# An antibody Fv against septation protein SpoVG

The starting design was an antibody Fv that sat across the strands and helices of septation protein SpoVG, mainly through its heavy-chain loops. Every structure and binding outcome here was computed, and none was measured.

Target sequence: MHDIITEVRVFPKENLGKTLGFANITILDKFVVKNLRIVQGDKGIFIGMPSNKRKNGDFIDLFFPITQDARDLITNAILEKYKEISNDPSAVSS

Starting design: VH: EVQLVESGGGLVQPGGSLRLSCAASGFSIDFQLMHWVRQAPGKGLEWVASILLKKDKIYYADSVKGRFTISADTSKNTAYLQMNSLRAEDTAVYYCARESYLDSRSGRSVMAYWGQGTLVTVSS VL: DIQMTQSPSSLSASVGDRVTITCRASQSISNYLAWYQQKPGKAPKLLIYSADKLLSGVPSRFSGSRSGTDFTLTISSLQPEDFATYYCQQSYSYPYTFGQGTKVEIK

Predicted complex (target, then binder):
């Protein structure tokens, strides 16, 4: 097993400010996590985790990596697919 | 696994040139801010240059402006530092580093990944 | 340019001691402050980012704090493997700048 992320779908969006699009990932062909955000920061692109807004205005992540290796795994899988779609809009999954 | 491997260091005379390479693996350099940071023998760390390819942004320290050129080749996933008109004070270990966002909330980033460095010695 | 003034430049301490290293920015840098550990012949290793956030995998004896433009790295109980030089670094604005370093020696 070289990669626990077994499918990535990317949905590019325009006119959402710093949000470039959304992604869904499939883990081990068994679990889907939806609504990851592809965000353009001033110093690069990062992936926003699915979250809820609390009544005090704060956000809480519903799914998140607890190690940097896991964060990089998710980020790299999504950005690889994002790059493919930007070059070829017919690409659907990785 | 994210890895950065520098190469191209060596001994060069004052006024000479060298090109350093930083081969990246485990991520695409297209989307991430890349840096060169140097450390003279027995001295502290000094930021040298940065490149963010996706936004065509390049930055240099004043001490190297006009002499050094940072670039990157996406097909080789490699960043470069072309060093011209080298001076004795450019003698240092040169590190490449990737700046990363380490959480999804703060919008803050940091040089989280570093290579092992390559030594440049400028001496007669 | 933002100057980072780090103190002390060196210290000696015993295993188990509480060690405090400070870093002062010449102007406000918000929480754009990182702490690195560097051992001889090795690249710097990130310990703390955003002034007080511990990198995953770094021992919990390391902590960071901020009061205005003053930043502190604390090692709550010094271990033999903590012999190293420590650097603060600001990333608020270019040029990025580092403190001059603090060498920690274990007695």
């Amino acid at each position: 097993m070289h990669d626990i992320i077994t499918e990535v779908r990317v949905f590019p969006k325009e006119n959402l400010g710093k949000t470039l699009g959304f992604a869904n990932i499939t883990i081990l062909d068994k679990f889907v996590v939806k609504n990851l955000r592809i965000v353009q920061g001033d110093k690069g692109i990062f992936i926003g985790m699915p979250s809820n807004k609390r009544k005090n205005g704060d956000f809480i992540d519903l799914f998140f990596p607890i190690t940097q290796d896991a964060r990089d795994l998710i980020t790299n899988a999504i950005l690889e697919k994002y790059k493919e779609i930007s070059n070829d809009p017919s690409a659907v999954s990785s | 696994e994210v890895q950065l491997v520098e190469s191209g260091g060596g001994l060069v005379q004052p006024g000479g040139s060298l090109r350093l390479s930083c081969a990246a693996s485990g991520f695409s350099i297209d989307f991430q801010l890349m840096h060169w940071v140097r450390q003279a023998p027995g001295k502290g760390l000094e930021w040298v240059a940065s490149i963010l390819l996706k936004k065509d942004k390049i930055y240099y320290a004043d001490s190297v402006k006009g002499r050094f050129t940072i670039s990157a080749d996406t097909s080789k996933n490699t960043a470069y530092l072309q060093m011209n008109s080298l001076r004795a004070e450019d003698t240092a270990v040169y590190y490449c580093a990737r700046e990363s966002y380490l959480d999804s909330r703060s919008g803050r980033s940091v040089m989280a990944y570093w290579g092992q460095g390559t030594l440049v010695t400028v001496s007669s | 340019d933002i100057q980072m003034t780090q103190s002390p430049s060196s210290l000696s301490a015993s295993v188990g001691d509480r060690v405090t290293i400070t870093c002062r920015a010449s102007q406000s840098i918000s929480n754009y402050l990182a702490w690195y550990q560097q051992k001889p012949g090795k690249a710097p290793k990130l310990l703390i980012y955003s002034a007080d956030k511990l990198l995953s995998g770094v021992p919990s004896r390391f902590s960071g704090s901020r009061s205005g433009t003053d930043f502190t790295l604390t090692i709550s109980s010094l271990q033999p493997e903590d012999f190293a030089t420590y650097y603060c670094q600001q990333s608020y604005s270019y040029p990025y700048t580092f403190g001059q370093g603090t060498k920690v020696e274990i007695k």

Numbering runs sequentially along each chain, without an antibody numbering scheme. Heavy F31 in CDR-H1 rested against target I45, L79, Y82 and K83. In CDR-H3, heavy Y101 lay along the target's G41–F46 turn, while heavy R98 and Y113 engaged target D72. Residues from both chains surrounded target K43.

## 1. Heavy F31L and A112L

Besides its side-chain contacts, heavy F31 shared a backbone hydrogen bond with target I45. Heavy A112 in CDR-H3 had no lasting contact. The pair was annotated as affinity-enhancing in the prediction and became the working design.

Heavy L31 lost target Y82 and the I45 bond, but heavy L112 reached target Q68, and heavy L33 gained a backbone bond with target K43. These gains may have outweighed the losses, though neither replacement was tested alone.

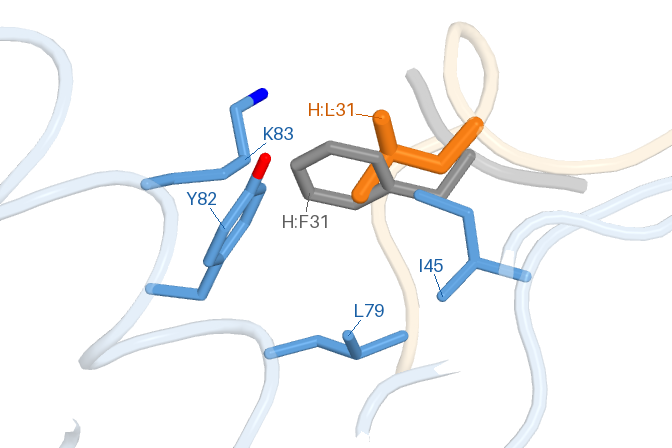
Heavy F31L beside target I45, L79, Y82 and K83, with the old side chain gray, the new one orange and target residues blue. Throughout, dashed lines are the polar contacts of just the one model drawn; the description keeps to bonds found in a majority of the models.

## 2. Heavy S28V, D30E and L31F, light L55F

Heavy S28 touched target K83, heavy D30 formed a salt bridge with it, and heavy L31 met target I45, L79 and K83. Light L55 in CDR-L2 grazed target Q68. The computed verdict was beneficial, and all four replacements were kept.

Heavy F31 recovered target Y82 and the I45 bond, and heavy V28 leaned on target E80. Heavy E30 and light F55 made only faint contact. Fuller nonpolar coverage of the helix may have helped.

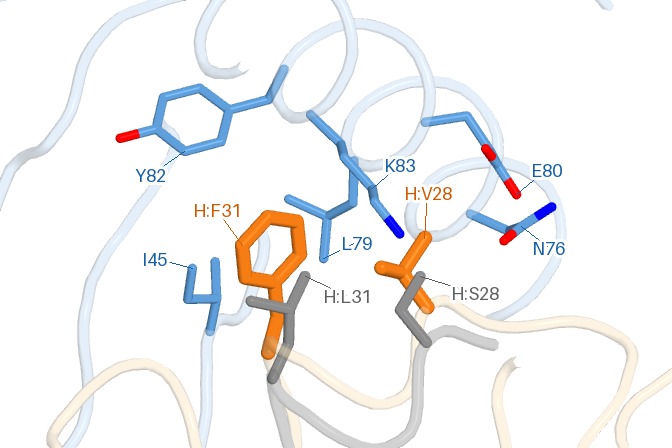
Heavy L31F and S28V with target I45, L79, E80, Y82 and K83.

## 3. Heavy K54N and D56G

In CDR-H2, heavy K54 brushed target Q40 and Y82, while heavy D56 had no stable contact. For binding the target, the pair was predicted to be beneficial and was carried forward.

Heavy N54 hydrogen-bonded to target Q40, a natural pairing of amides. Heavy G56 gained no contact, but glycine may have eased the loop's turn.

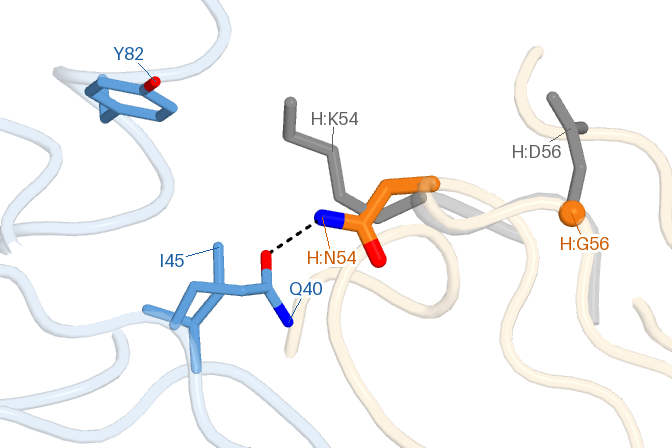
Heavy K54N and D56G with target Q40, I45 and Y82.

## 4. Heavy F27Q and L112I

Heavy F27 in CDR-H1 skimmed target N76, and heavy L112 rested on target Q68. The change was predicted to hurt binding badly and was dropped.

Heavy Q27 still skimmed target N76, while heavy I112 hardly reached Q68. Heavy Q32 and L33 lost their bonds to the target backbone at I45 and K43. The phenylalanine may have braced CDR-H1, or the β-branched isoleucine may have fitted poorly.

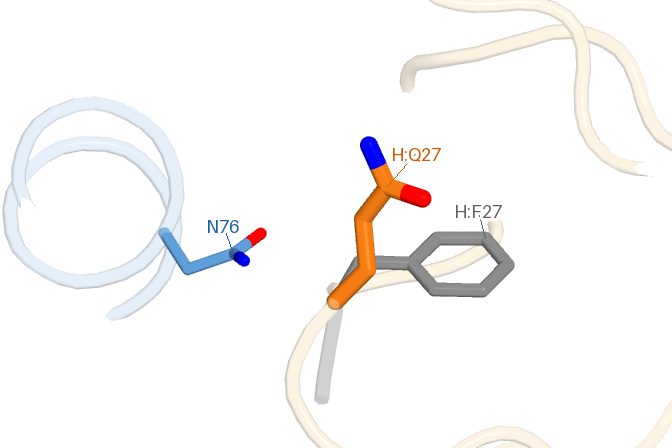
Heavy F27Q with target N76.

## 5. Heavy V28T and N54Y

Heavy V28 lay against target E80, and heavy N54 bonded to target Q40. In a word, the prediction was worse, so the working design stood.

Heavy Y54 kept the bond and added contact with target I45, whereas heavy T28 left E80 and only grazed target K83. A more polar residue against the helix, or extra bulk in CDR-H2, could account for the decline.

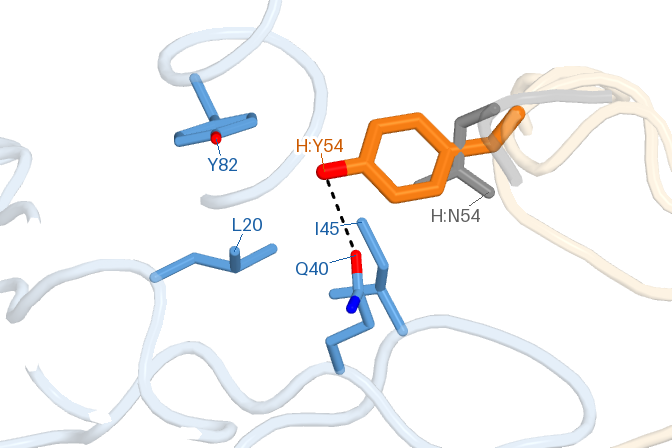
Heavy N54Y with target L20, Q40, I45 and Y82.

## 6. Heavy E99Q and Y113N

In CDR-H3, heavy E99 touched target K43, and heavy Y113 both contacted and hydrogen-bonded to target D72. The computed annotation was affinity-reducing, and the variant was set aside.

Heavy Q99 still touched the lysine but lacked a complementary charge. Heavy N113 lost target D72, probably because it was too short. Either loss could have mattered.

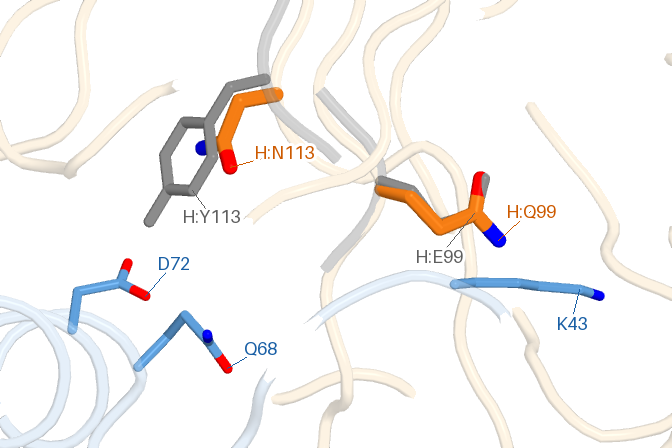
Heavy Y113N and E99Q with target K43, Q68 and D72.

## 7. Heavy Y101V and L102F

Heavy Y101 covered target G41, K43, G44 and F46 and bonded to the backbone of D42 and K43. The heavy L102 backbone bonded to target R71. The modelled verdict was detrimental, and neither replacement stayed.

Heavy V101 retained only target F46 from that turn, and heavy F102 lost the R71 bond. New hydrogen bonds to target Q68, R71 and N76 apparently could not compensate.

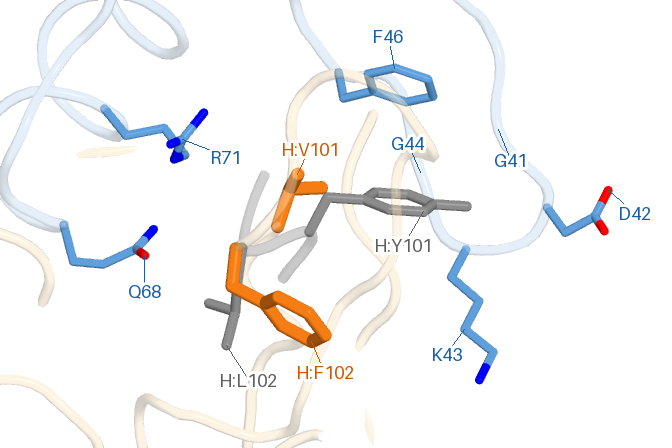
Heavy Y101V and L102F with target G41–G44, F46, Q68 and R71.

## 8. Heavy Y101T and S104N

Heavy Y101 lay along the target turn, and nearby heavy S104 touched target G48. As far as predicted binding went, the pair was detrimental and was discarded.

Heavy N104 reached target M49 and bonded to R71 and the I47 backbone. Heavy T101, like valine, kept target F46 and gained a backbone bond to Q68. A small hydroxyl side chain probably could not match tyrosine's reach.

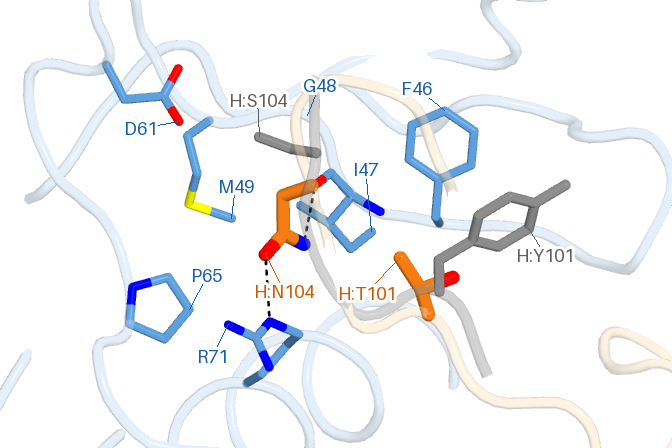
Heavy S104N and Y101T with target F46, I47, G48, M49 and R71.

## 9. Heavy I29L and L53A

Neither heavy I29 in CDR-H1 nor heavy L53 in CDR-H2 touched the target consistently. The change was expected to help binding, and this variant became the working design.

The new residues also stayed off the target. The heavy F27 backbone gained a bond to target N76, while heavy L52 left target K43. These contacts did not clearly explain the gain, which may have reflected how the loops settled.

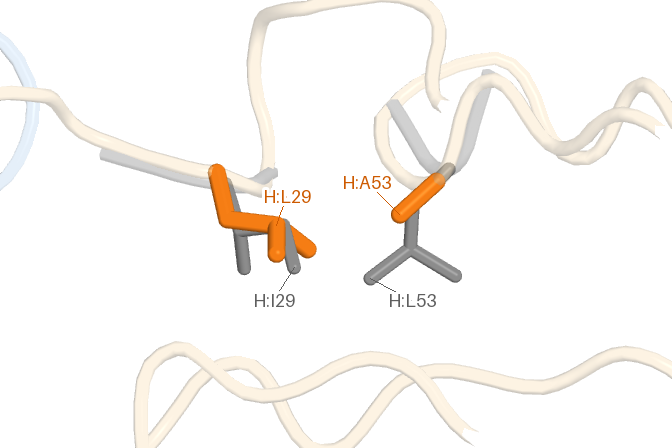
Heavy I29L and L53A, with no target residue near enough to draw.

## 10. Heavy S109W and Y113H

Heavy S109 in CDR-H3 brushed target K43, and heavy Y113 bonded to target D72. In short, the prediction was far worse, and the working design was unchanged.

Heavy W109 spread over target K43, G44 and F46, while heavy Y101 lost its bonds to that turn, suggesting that tryptophan competed for the same surface. Heavy H113 also lost the bond to target D72.

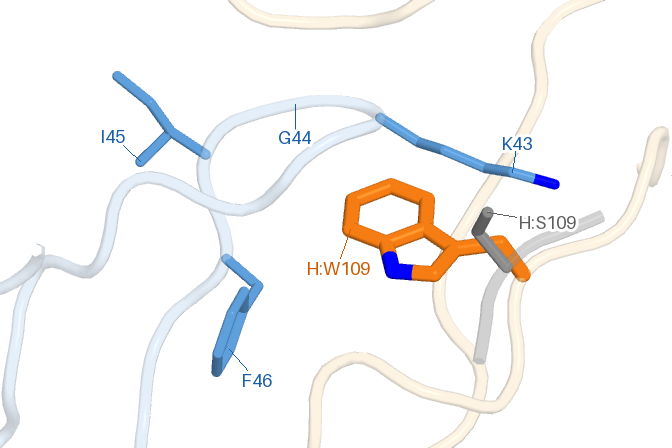
Heavy S109W with target K43, G44, I45 and F46.

## 11. Heavy E99R and S109T

Heavy E99 sat against target K43, which heavy S109 only just reached. The pair was annotated as strongly affinity-reducing in the model and was rejected.

The complex could not be placed reliably, so new contacts were unknown. Repulsion between the arginine and target K43 was a plausible cause, although threonine's part could not be separated.

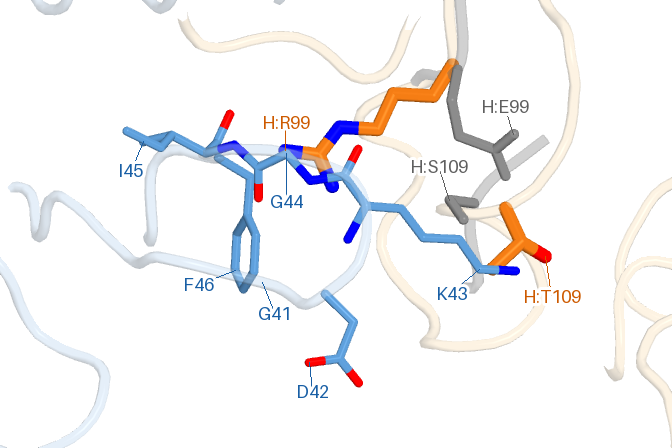
Heavy E99R and S109T overlaid on the earlier design's pose, with target G41–F46.

## 12. Heavy K55E, light D52S

Heavy K55 in CDR-H2 leaned on target Q40, and light D52 in CDR-L2 had no persistent contact. The computed verdict was detrimental, and both replacements were dropped.

Heavy E55 still met target Q40, but the backbone bonds from heavy F27 to target N76 and from heavy L33 to target K43 disappeared. The replaced residues' own contacts offered no explanation.

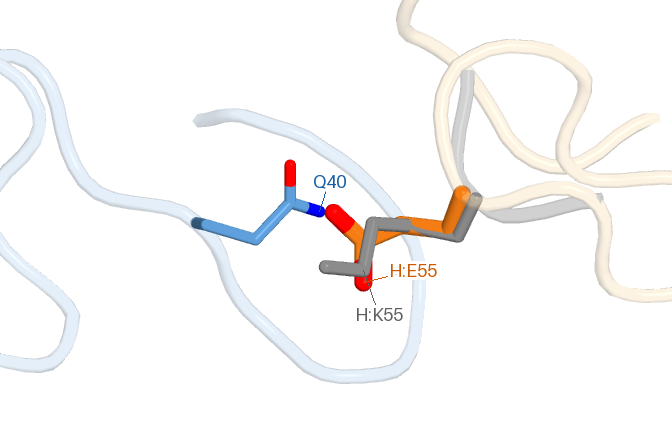
Heavy K55E with target Q40.

## 13. Heavy V28S, L33A and N54F, light Y96E

Heavy V28 contacted target L79 and E80, and heavy N54 bonded to target Q40. Heavy L33 and light Y96 in CDR-L3 both bonded to target K43. For target binding, the set was predicted to be detrimental and was not kept.

Light E96 formed a salt bridge with target K43, and heavy A33 preserved its backbone bond. Heavy F54 covered target Q40 and K43–I45 without hydrogen bonding, and heavy S28 lost target L79 and E80. The lost Q40 bond and helix contact may have outweighed the additions.

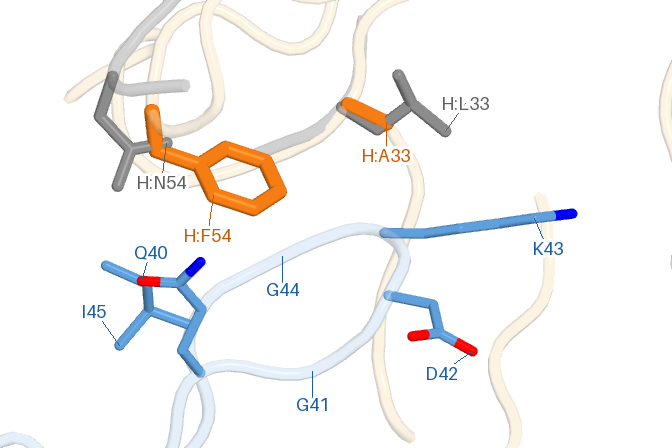
Heavy N54F and L33A with target Q40–I45.

## 14. Heavy F31M and L33Y

Heavy F31 occupied the patch around target I45 and L79, and heavy L33 paired backbones with target K43. The change was predicted to hurt binding severely, so the working design remained.

Heavy M31 kept the same partners. Heavy Y33 still touched target K43 but lost the backbone bond, and heavy N54 lost its bond to target Q40. The bulky tyrosine may have displaced the turn, though methionine's flexibility could also have contributed.

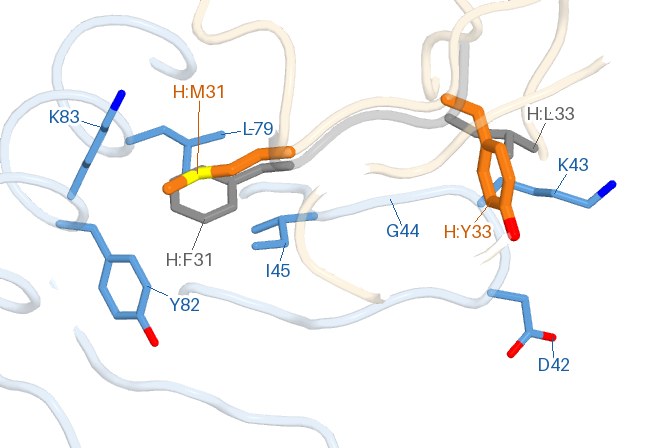
Heavy F31M and L33Y with target K43, I45, L79, Y82 and K83.

## 15. Heavy Y101Q and S104R

Heavy Y101 held the target turn, and heavy S104 now rested on target F46. Summed up in a word, predicted binding was worse, and the variant was dropped.

Heavy Q101 kept only target F46. Heavy R104 reached target F64 and R71, bringing positive charges together. Both the uncovered turn and that repulsion were likely costs.

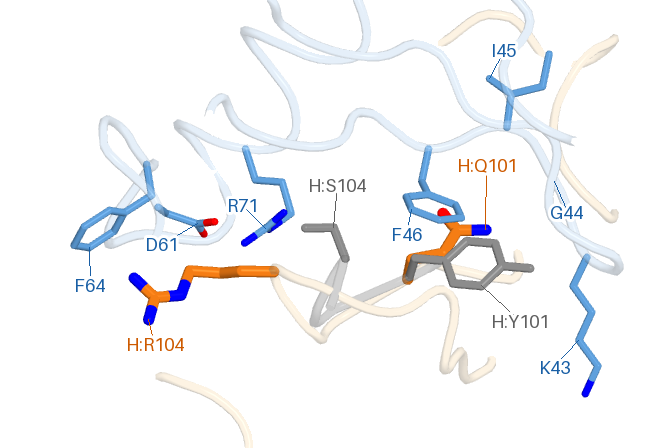
Heavy Y101Q and S104R with target K43, F46, F64 and R71.

## The final design and what SpoVG wants

Variant 9 was the best overall, with predicted binding far better than the start and a confidently modelled interface. It carried heavy S28V, I29L, D30E, L53A, K54N, D56G and A112L, plus light L55F.

Final design: VH: EVQLVESGGGLVQPGGSLRLSCAASGFVLEFQLMHWVRQAPGKGLEWVASILANKGKIYYADSVKGRFTISADTSKNTAYLQMNSLRAEDTAVYYCARESYLDSRSGRSVMLYWGQGTLVTVSS VL: DIQMTQSPSSLSASVGDRVTITCRASQSISNYLAWYQQKPGKAPKLLIYSADKLFSGVPSRFSGSRSGTDFTLTISSLQPEDFATYYCQQSYSYPYTFGQGTKVEIK

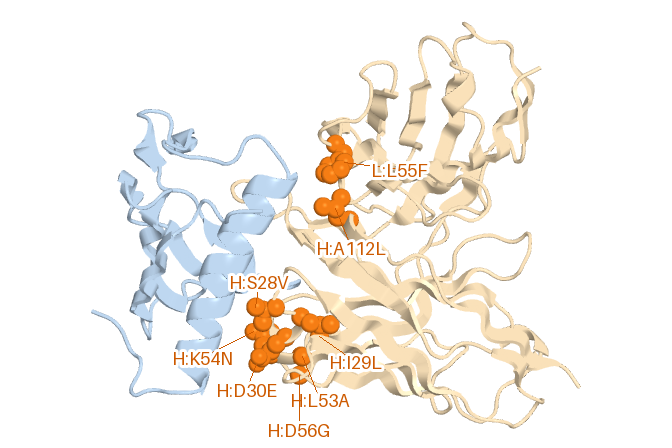
The whole final complex, with the target pale blue, the binder pale orange and side chains that differ from the start as orange spheres.

Because replacements always came in groups, preferences at single positions remain inferences. At the target's K43 turn, the predictions favored tyrosine at heavy 101, glutamate at heavy 99 and leucine at heavy 33 with its backbone bond intact. Beside target Q40, they favored a compact amide at heavy 54, together with glycine at 56. Along the helices, they favored nonpolar heavy V28 and F31 near target L79, heavy L112 against target Q68, and heavy Y113 reaching target D72 alongside heavy R98.

The predictions disfavored variants that shortened either heavy tyrosine, made heavy 27 or 28 polar, or put aromatic bulk at heavy 33, 54 or 109. They also disfavored those with arginine at heavy 99 or 104, near target K43 or R71. Above all, they favored preserving hydrogen bonds to the backbone of the K43 turn over adding contacts elsewhere.